The target is a WXG100 family type VII secretion target from Nocardia.

Target sequence: MSTPNFNYGQSEIKAFNDAASGGVVHFDESAVRQAVGLYDKMINGLKGIRRNLTTLEDGSGFGGFDSGRQLQSGFSRKAADGIAVIDQLIDGAMQLQEAYLRAGGLFKEADKLNGDRIKIVGDLEAEDRKK

Starting binder: DNFDFAFFGPSKYFIALLIAVRLLKNFLKMAKTGDAKDLVDEIDDILDEYDDVLSKKVKKDLKKLKKLVKKAKDDDDADKIFDQLLKVIKDLLN

All structures and outcomes described here came from model predictions, not from experiments.

The first step was L24I+L86P. In the binder's helix 1, L24 lay against target I49 and I86, while L86 in helix 4 touched target V85. The modelled interface deteriorated sharply, and the starting design remained the parent. The binder could no longer be placed with confidence. Proline disrupts helices and was the likelier cause, although the two mutations were not separated.

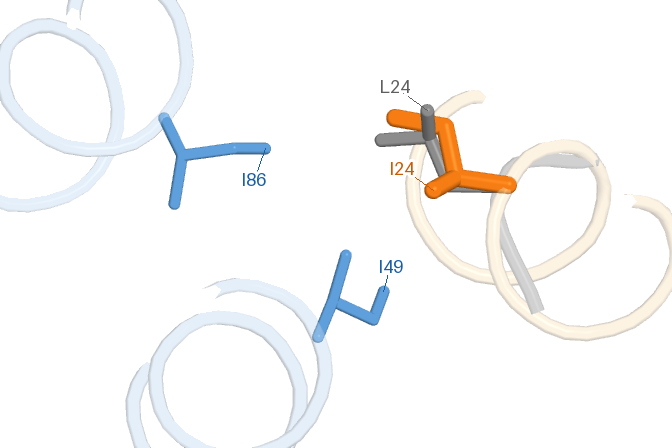
Close-up of L24I with target I49 and I86, showing the old side chain in gray, the new one in orange and target residues in blue. These views use one predicted model apiece and draw its polar contacts as dashes; only those that persist from model to model count as bonds in the text.

Next came M30A+I89D. M30, in helix 1, rested on target F65, and I89, in helix 4, only grazed target L89. The pair was far inferior by the score and was dropped. No reliable pose emerged. Alanine removed most of a nonpolar side chain and aspartate put a charge in place of another, so either could have undermined the interface or the binder's own core.

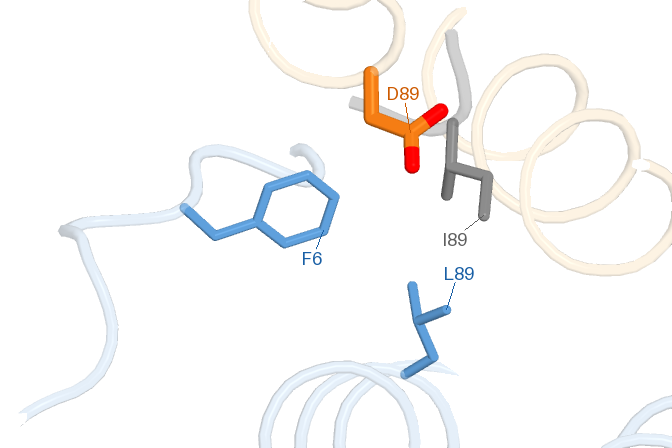
Close-up of I89D with target F6 and L89.

L17K+L24A changed two leucines in helix 1. L17 sat among target Y39, M42, L89 and A93, and L24 met target I49 and I86. The modelled interface deteriorated greatly, so the parent stood. Again the placement was uncertain. Burying lysine in a hydrophobic patch is costly, and alanine could have left a gap, but neither cost was isolated.

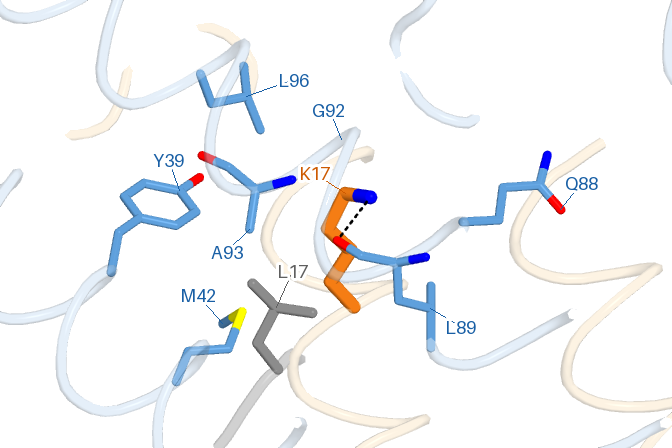
Close-up of L17K with target Y39, M42, L89, A93 and L96.

In N2I+D75E, the binder's loop residue N2 had no steady partner, and D75 in helix 4 brushed target Q70 and L71. The score hardly moved, and neither mutation was kept. I2 also found no partner. E75 reached target Q70, S73 and G74, with a hydrogen bond to S73 and a salt bridge to R77, while binder M30 lost target F65. Exposed polar pairs compete with water, which may be why they added so little.

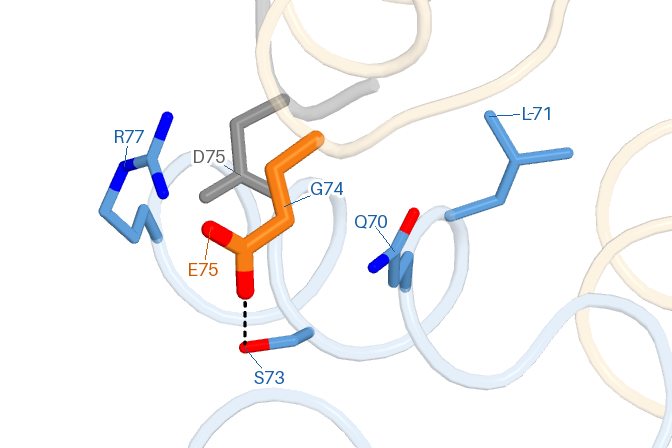
Close-up of D75E with target Q70, S73, G74 and R77.

D75E was then tried alone, lengthening the aspartate that skimmed target Q70 and L71. The design was level with the parent and was not adopted. In a shifted pose, E75 touched only target Q70, and it was binder D79 that paired with target R77. The glutamate's bonds in the previous step therefore looked incidental.

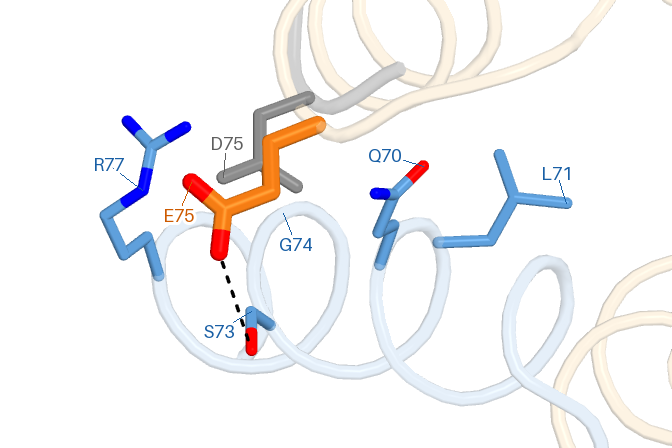
Close-up of D75E on its own with target Q70, L71 and R77.

F3W enlarged a ring in the binder's N-terminal loop that leaned on target F27. The modelled interface was essentially unchanged, and the parent stayed. W3 kept the same partner, suggesting that a larger ring had little more to gain there.

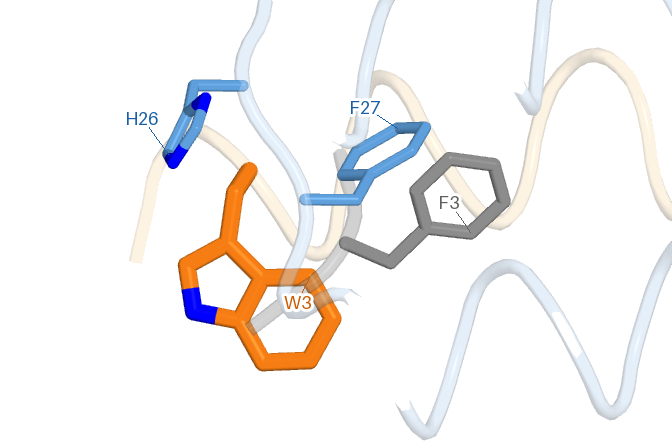
Close-up of F3W with target H26 and F27, the old binder laid onto the new pose.

F27H altered the binder's own F27, which lay in helix 1 against target F75. By the score it was inferior, and it was discarded. H27 still met target F75, but the pose moved and binder M30 lost target F65, though a few contacts formed elsewhere. Histidine is smaller and more polar than phenylalanine and was probably a poorer match for the target's nonpolar ring.

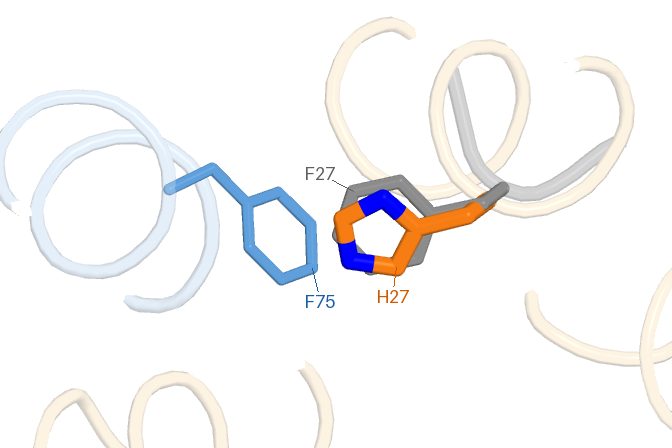
Close-up of F27H with target F75.

K90V replaced a helix 4 lysine that lay along target F6. This made no appreciable difference to the score and was not carried forward. V90 had no steady target contact, while binder P10 gained target F16 and binder Y13 gained target Y8. The lysine's contact seemed dispensable, or was offset by these gains.

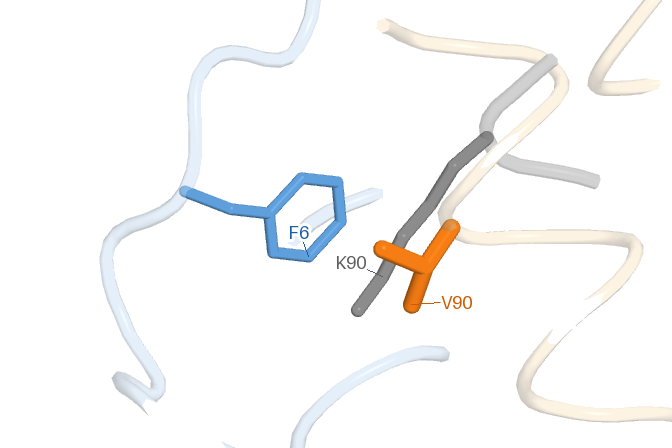
Close-up of K90V with target F6.

F5M+V21T followed. The binder's loop residue F5 touched target Y100, and V21 in helix 1 touched target L46. The modelled interface held steady, and the parent was retained. M5 had no lasting partner, T21 met target I49 instead of L46, and binder K32 lost its hydrogen bond to target N52. Threonine has nearly the shape of valine, which may explain why it was tolerated.

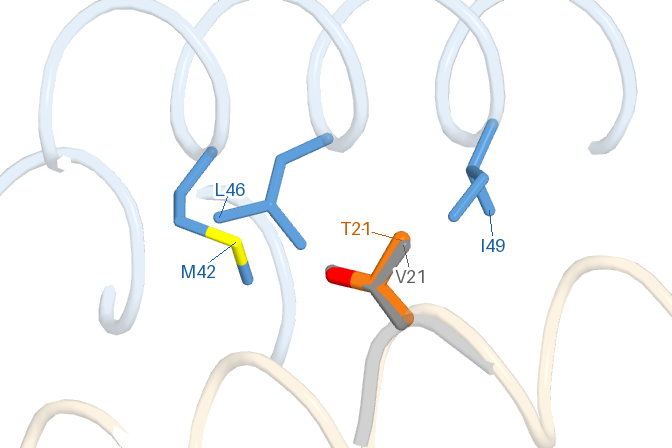
Close-up of V21T with target M42, L46 and I49.

L18S+L28E made two helix 1 positions polar. L18 had rested on target M42, and L28 on target I49 and N52. The result scored about the same as the parent and was set aside. S18 scarcely reached M42. E28 gave up I49 but hydrogen-bonded to N52, which lost its bond to binder K32. Both positions probably lay near enough to the rim to accept polar groups.

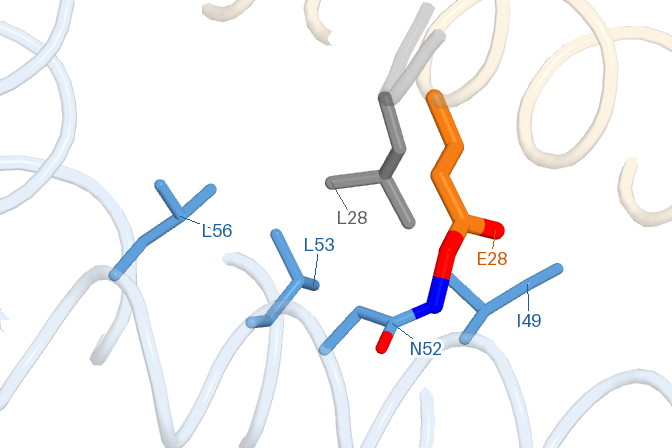
Close-up of L28E with target I49 and N52.

D79M changed a helix 4 aspartate that touched target K78. The modelled interface improved, and this design became the parent. M79 spread across target G74, R77 and K78. Binder K32 gained target F62 and binder D75 hydrogen-bonded to target S73, while binder M30 and A31 left target F65 and F62 for F75. Arginine and lysine have long nonpolar stems beneath their charges, and covering these with a flexible methionine likely paid better than offering an opposite charge.

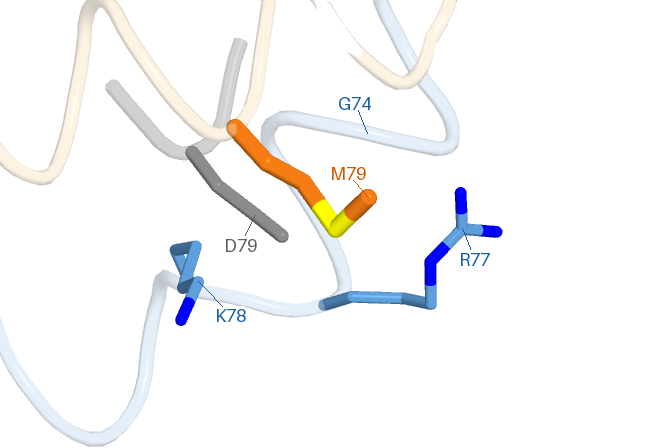
Close-up of D79M with target G74, R77 and K78.

The next step was M30W+F82D. M30 now lay on target F75, and F82 in helix 4 nestled among target L53, F75, K78, A79 and G82. The design was far inferior by the score and was rejected. It yielded no dependable pose. Replacing an enclosed ring with a small charged group was a plausible cause, though tryptophan may also have crowded position 30.

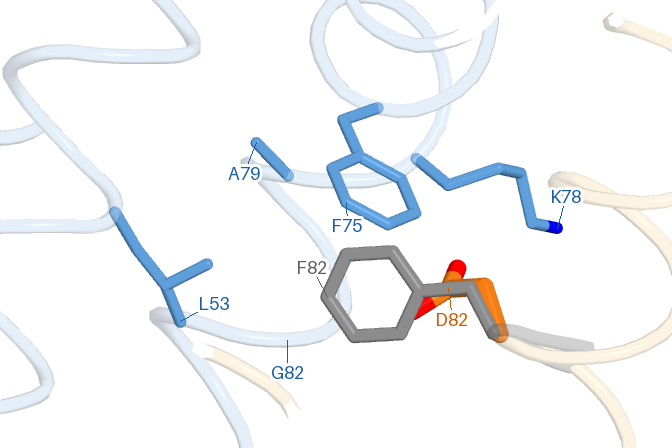
Close-up of F82D with target L53, F75, K78, A79 and G82.

In L18T+L93F, L18 of helix 1 touched target M42, and L93 at the end of helix 4 touched target F6 and Y8. The pair proved superior by the score, and both mutations entered the parent. T18 only skimmed M42, whereas F93 kept both aromatic partners and added target L89. Binder F3 gained target A19, and a backbone hydrogen bond formed between binder G9 and target Y100, while binder P10 lost several contacts. The larger ring may have filled its aromatic corner better, but the credit could not be divided.

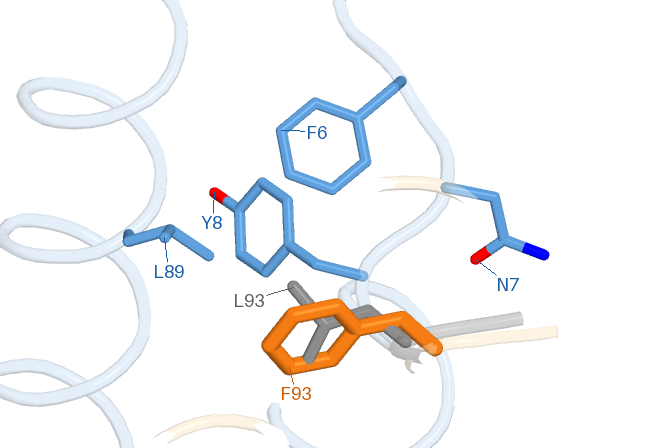
Close-up of L93F with target F6, Y8 and L89.

A31R+D83W introduced two large side chains. A31 in helix 1 touched target F75, and D83 in helix 4 formed a salt bridge with target K78, close to the like charge of target D81. The modelled interface deteriorated, and the pair was dropped. R31 met target F62 and F65 and made a backbone hydrogen bond with target G64. W83 lay on K78 without a salt bridge, and binder L28 and M30 lost target L53 and F75, respectively. Either the missing charge pair or an arginine among nonpolar rings could have been responsible.

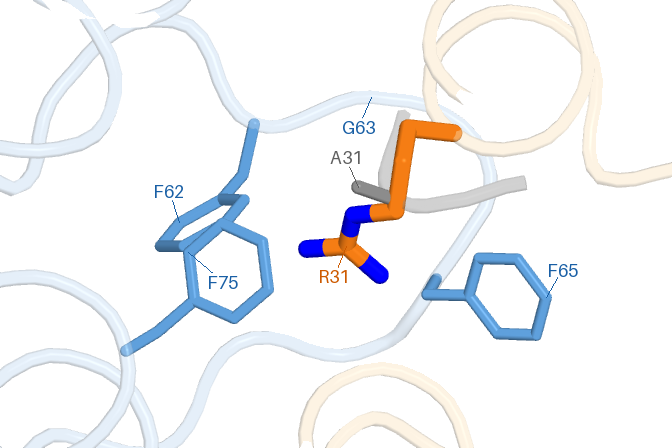
Close-up of A31R with target F62, F65 and F75.

V21I+A31V modestly enlarged two helix 1 residues, V21 against target L46 and A31 against target F75. The modelled interface improved, and both were carried forward. I21 spanned target M42, L46 and I49, and V31 reached target L56, F62 and F75. Binder L24 lost target I86, and the bond from binder G9 to target Y100 disappeared. A little more nonpolar volume probably filled spare room, though neither mutation was tested alone.

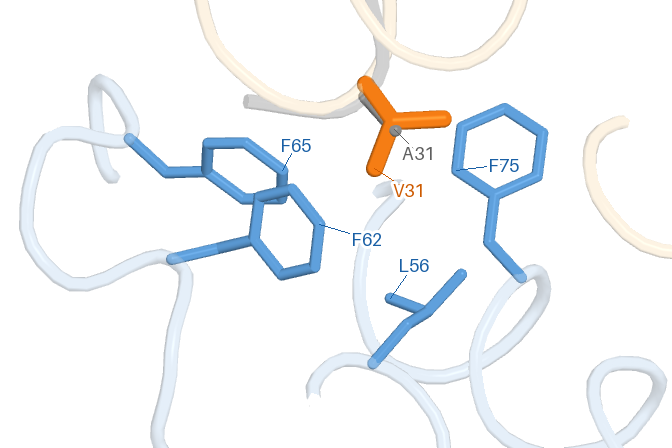
Close-up of A31V with target L56, F62 and F75.

L86H replaced the helix 4 leucine that now lay over target D81, G82 and V85. The design came out far inferior by the score, leaving the parent in place. H86 made only glancing contact with D81, the pose shifted, and binder M30 and V31 both lost target F75. The shallow surface over glycine and valine seemed to need leucine's nonpolar fit, which neither histidine nor the earlier proline would reproduce.

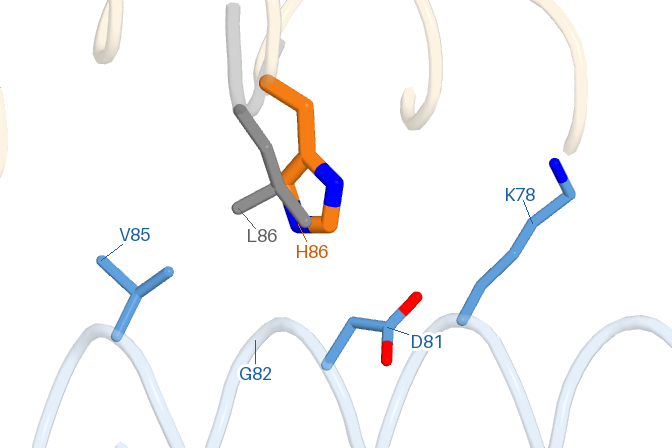
Close-up of L86H with target D81, G82 and V85.

Y13F+A78F came next. Y13 in helix 1 touched target Y8, I13, Y39 and L96, and A78 in helix 4 touched target L71, G74 and F75. The modelled interface neither improved nor deteriorated appreciably, and the pair was not kept. F13 retained its partners and added target A93, so the hydroxyl appeared unnecessary. F78 met target F65 instead of the alanine's partners. In the shifted pose, binder M30 and V31 lost target F75 while binder M79 gained it, so gains and losses may have cancelled.

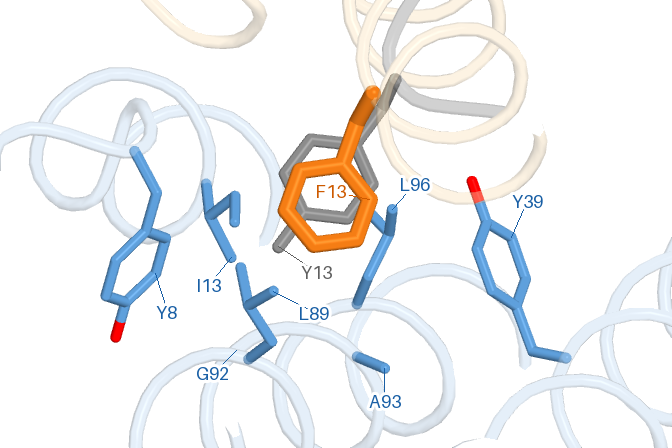
Close-up of Y13F with target Y8, I13, Y39, A93 and L96.

F8H+D74F changed two binder loop residues. F8 had no steady target contact, and D74 just brushed target Q70 and L71. The score marked the design as inferior, and it was discarded. Neither new side chain found a lasting partner. Binder M30 and V31 lost target F75, but they had also done so in the previous step without penalty, so the contacts did not explain the decline.

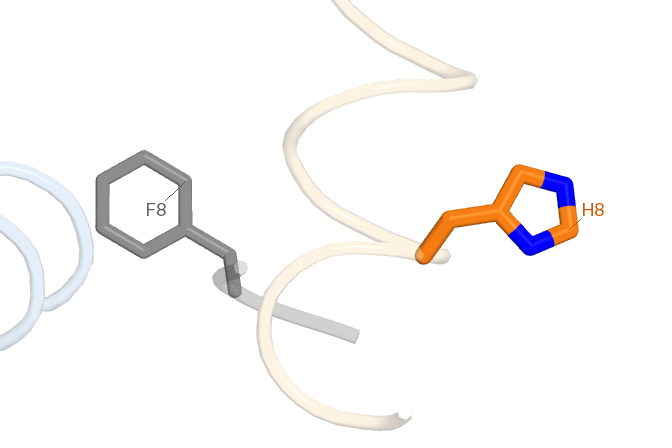
Close-up of F8H, the old binder laid onto the new pose, with no target residue near enough to be drawn.

The best design carried L18T+V21I+A31V+D79M+L93F. It was far superior to the start by the score, and its interface was predicted with confidence.

Final binder: DNFDFAFFGPSKYFIALTIAIRLLKNFLKMVKTGDAKDLVDEIDDILDEYDDVLSKKVKKDLKKLKKLVKKAKDDDDAMKIFDQLLKVIKDLFN

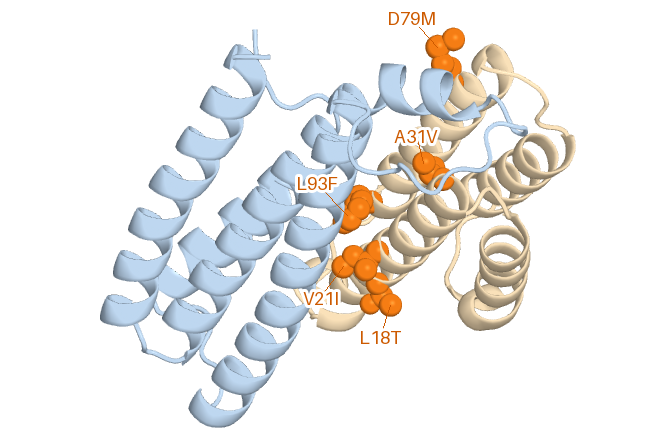
The whole final complex, with the target in pale blue, the binder in pale orange and side chains that differ from the start as orange spheres.

For this target, the predictions favored a largely nonpolar face built from binder helices 1 and 4. In helix 1, that meant aromatic rings at 13 and 14 and leucine at 17 around target Y39, then isoleucine at 21 and leucine at 24 along target M42, L46 and I49. Target F75 was surrounded by binder F27, M30, V31, A78, I81 and F82, with phenylalanine preferred to histidine at 27. Helix 4 did best with methionine at 79 over the stems of target R77 and K78, leucine at 86 over target G82 and V85, and phenylalanine at 93 by target Y8 and L89. Binder D83 kept its salt bridge to target K78.

Positions 18 and 28 accepted polar residues, and extra polar bonds from position 75 brought no predicted gain. The predictions argued most directly against histidine at 27 or 86. On the weaker evidence of paired mutations, they also disfavored proline within helix 4, charges at 17, 82 or 89, and large changes in size at 24, 30, 31 or 83.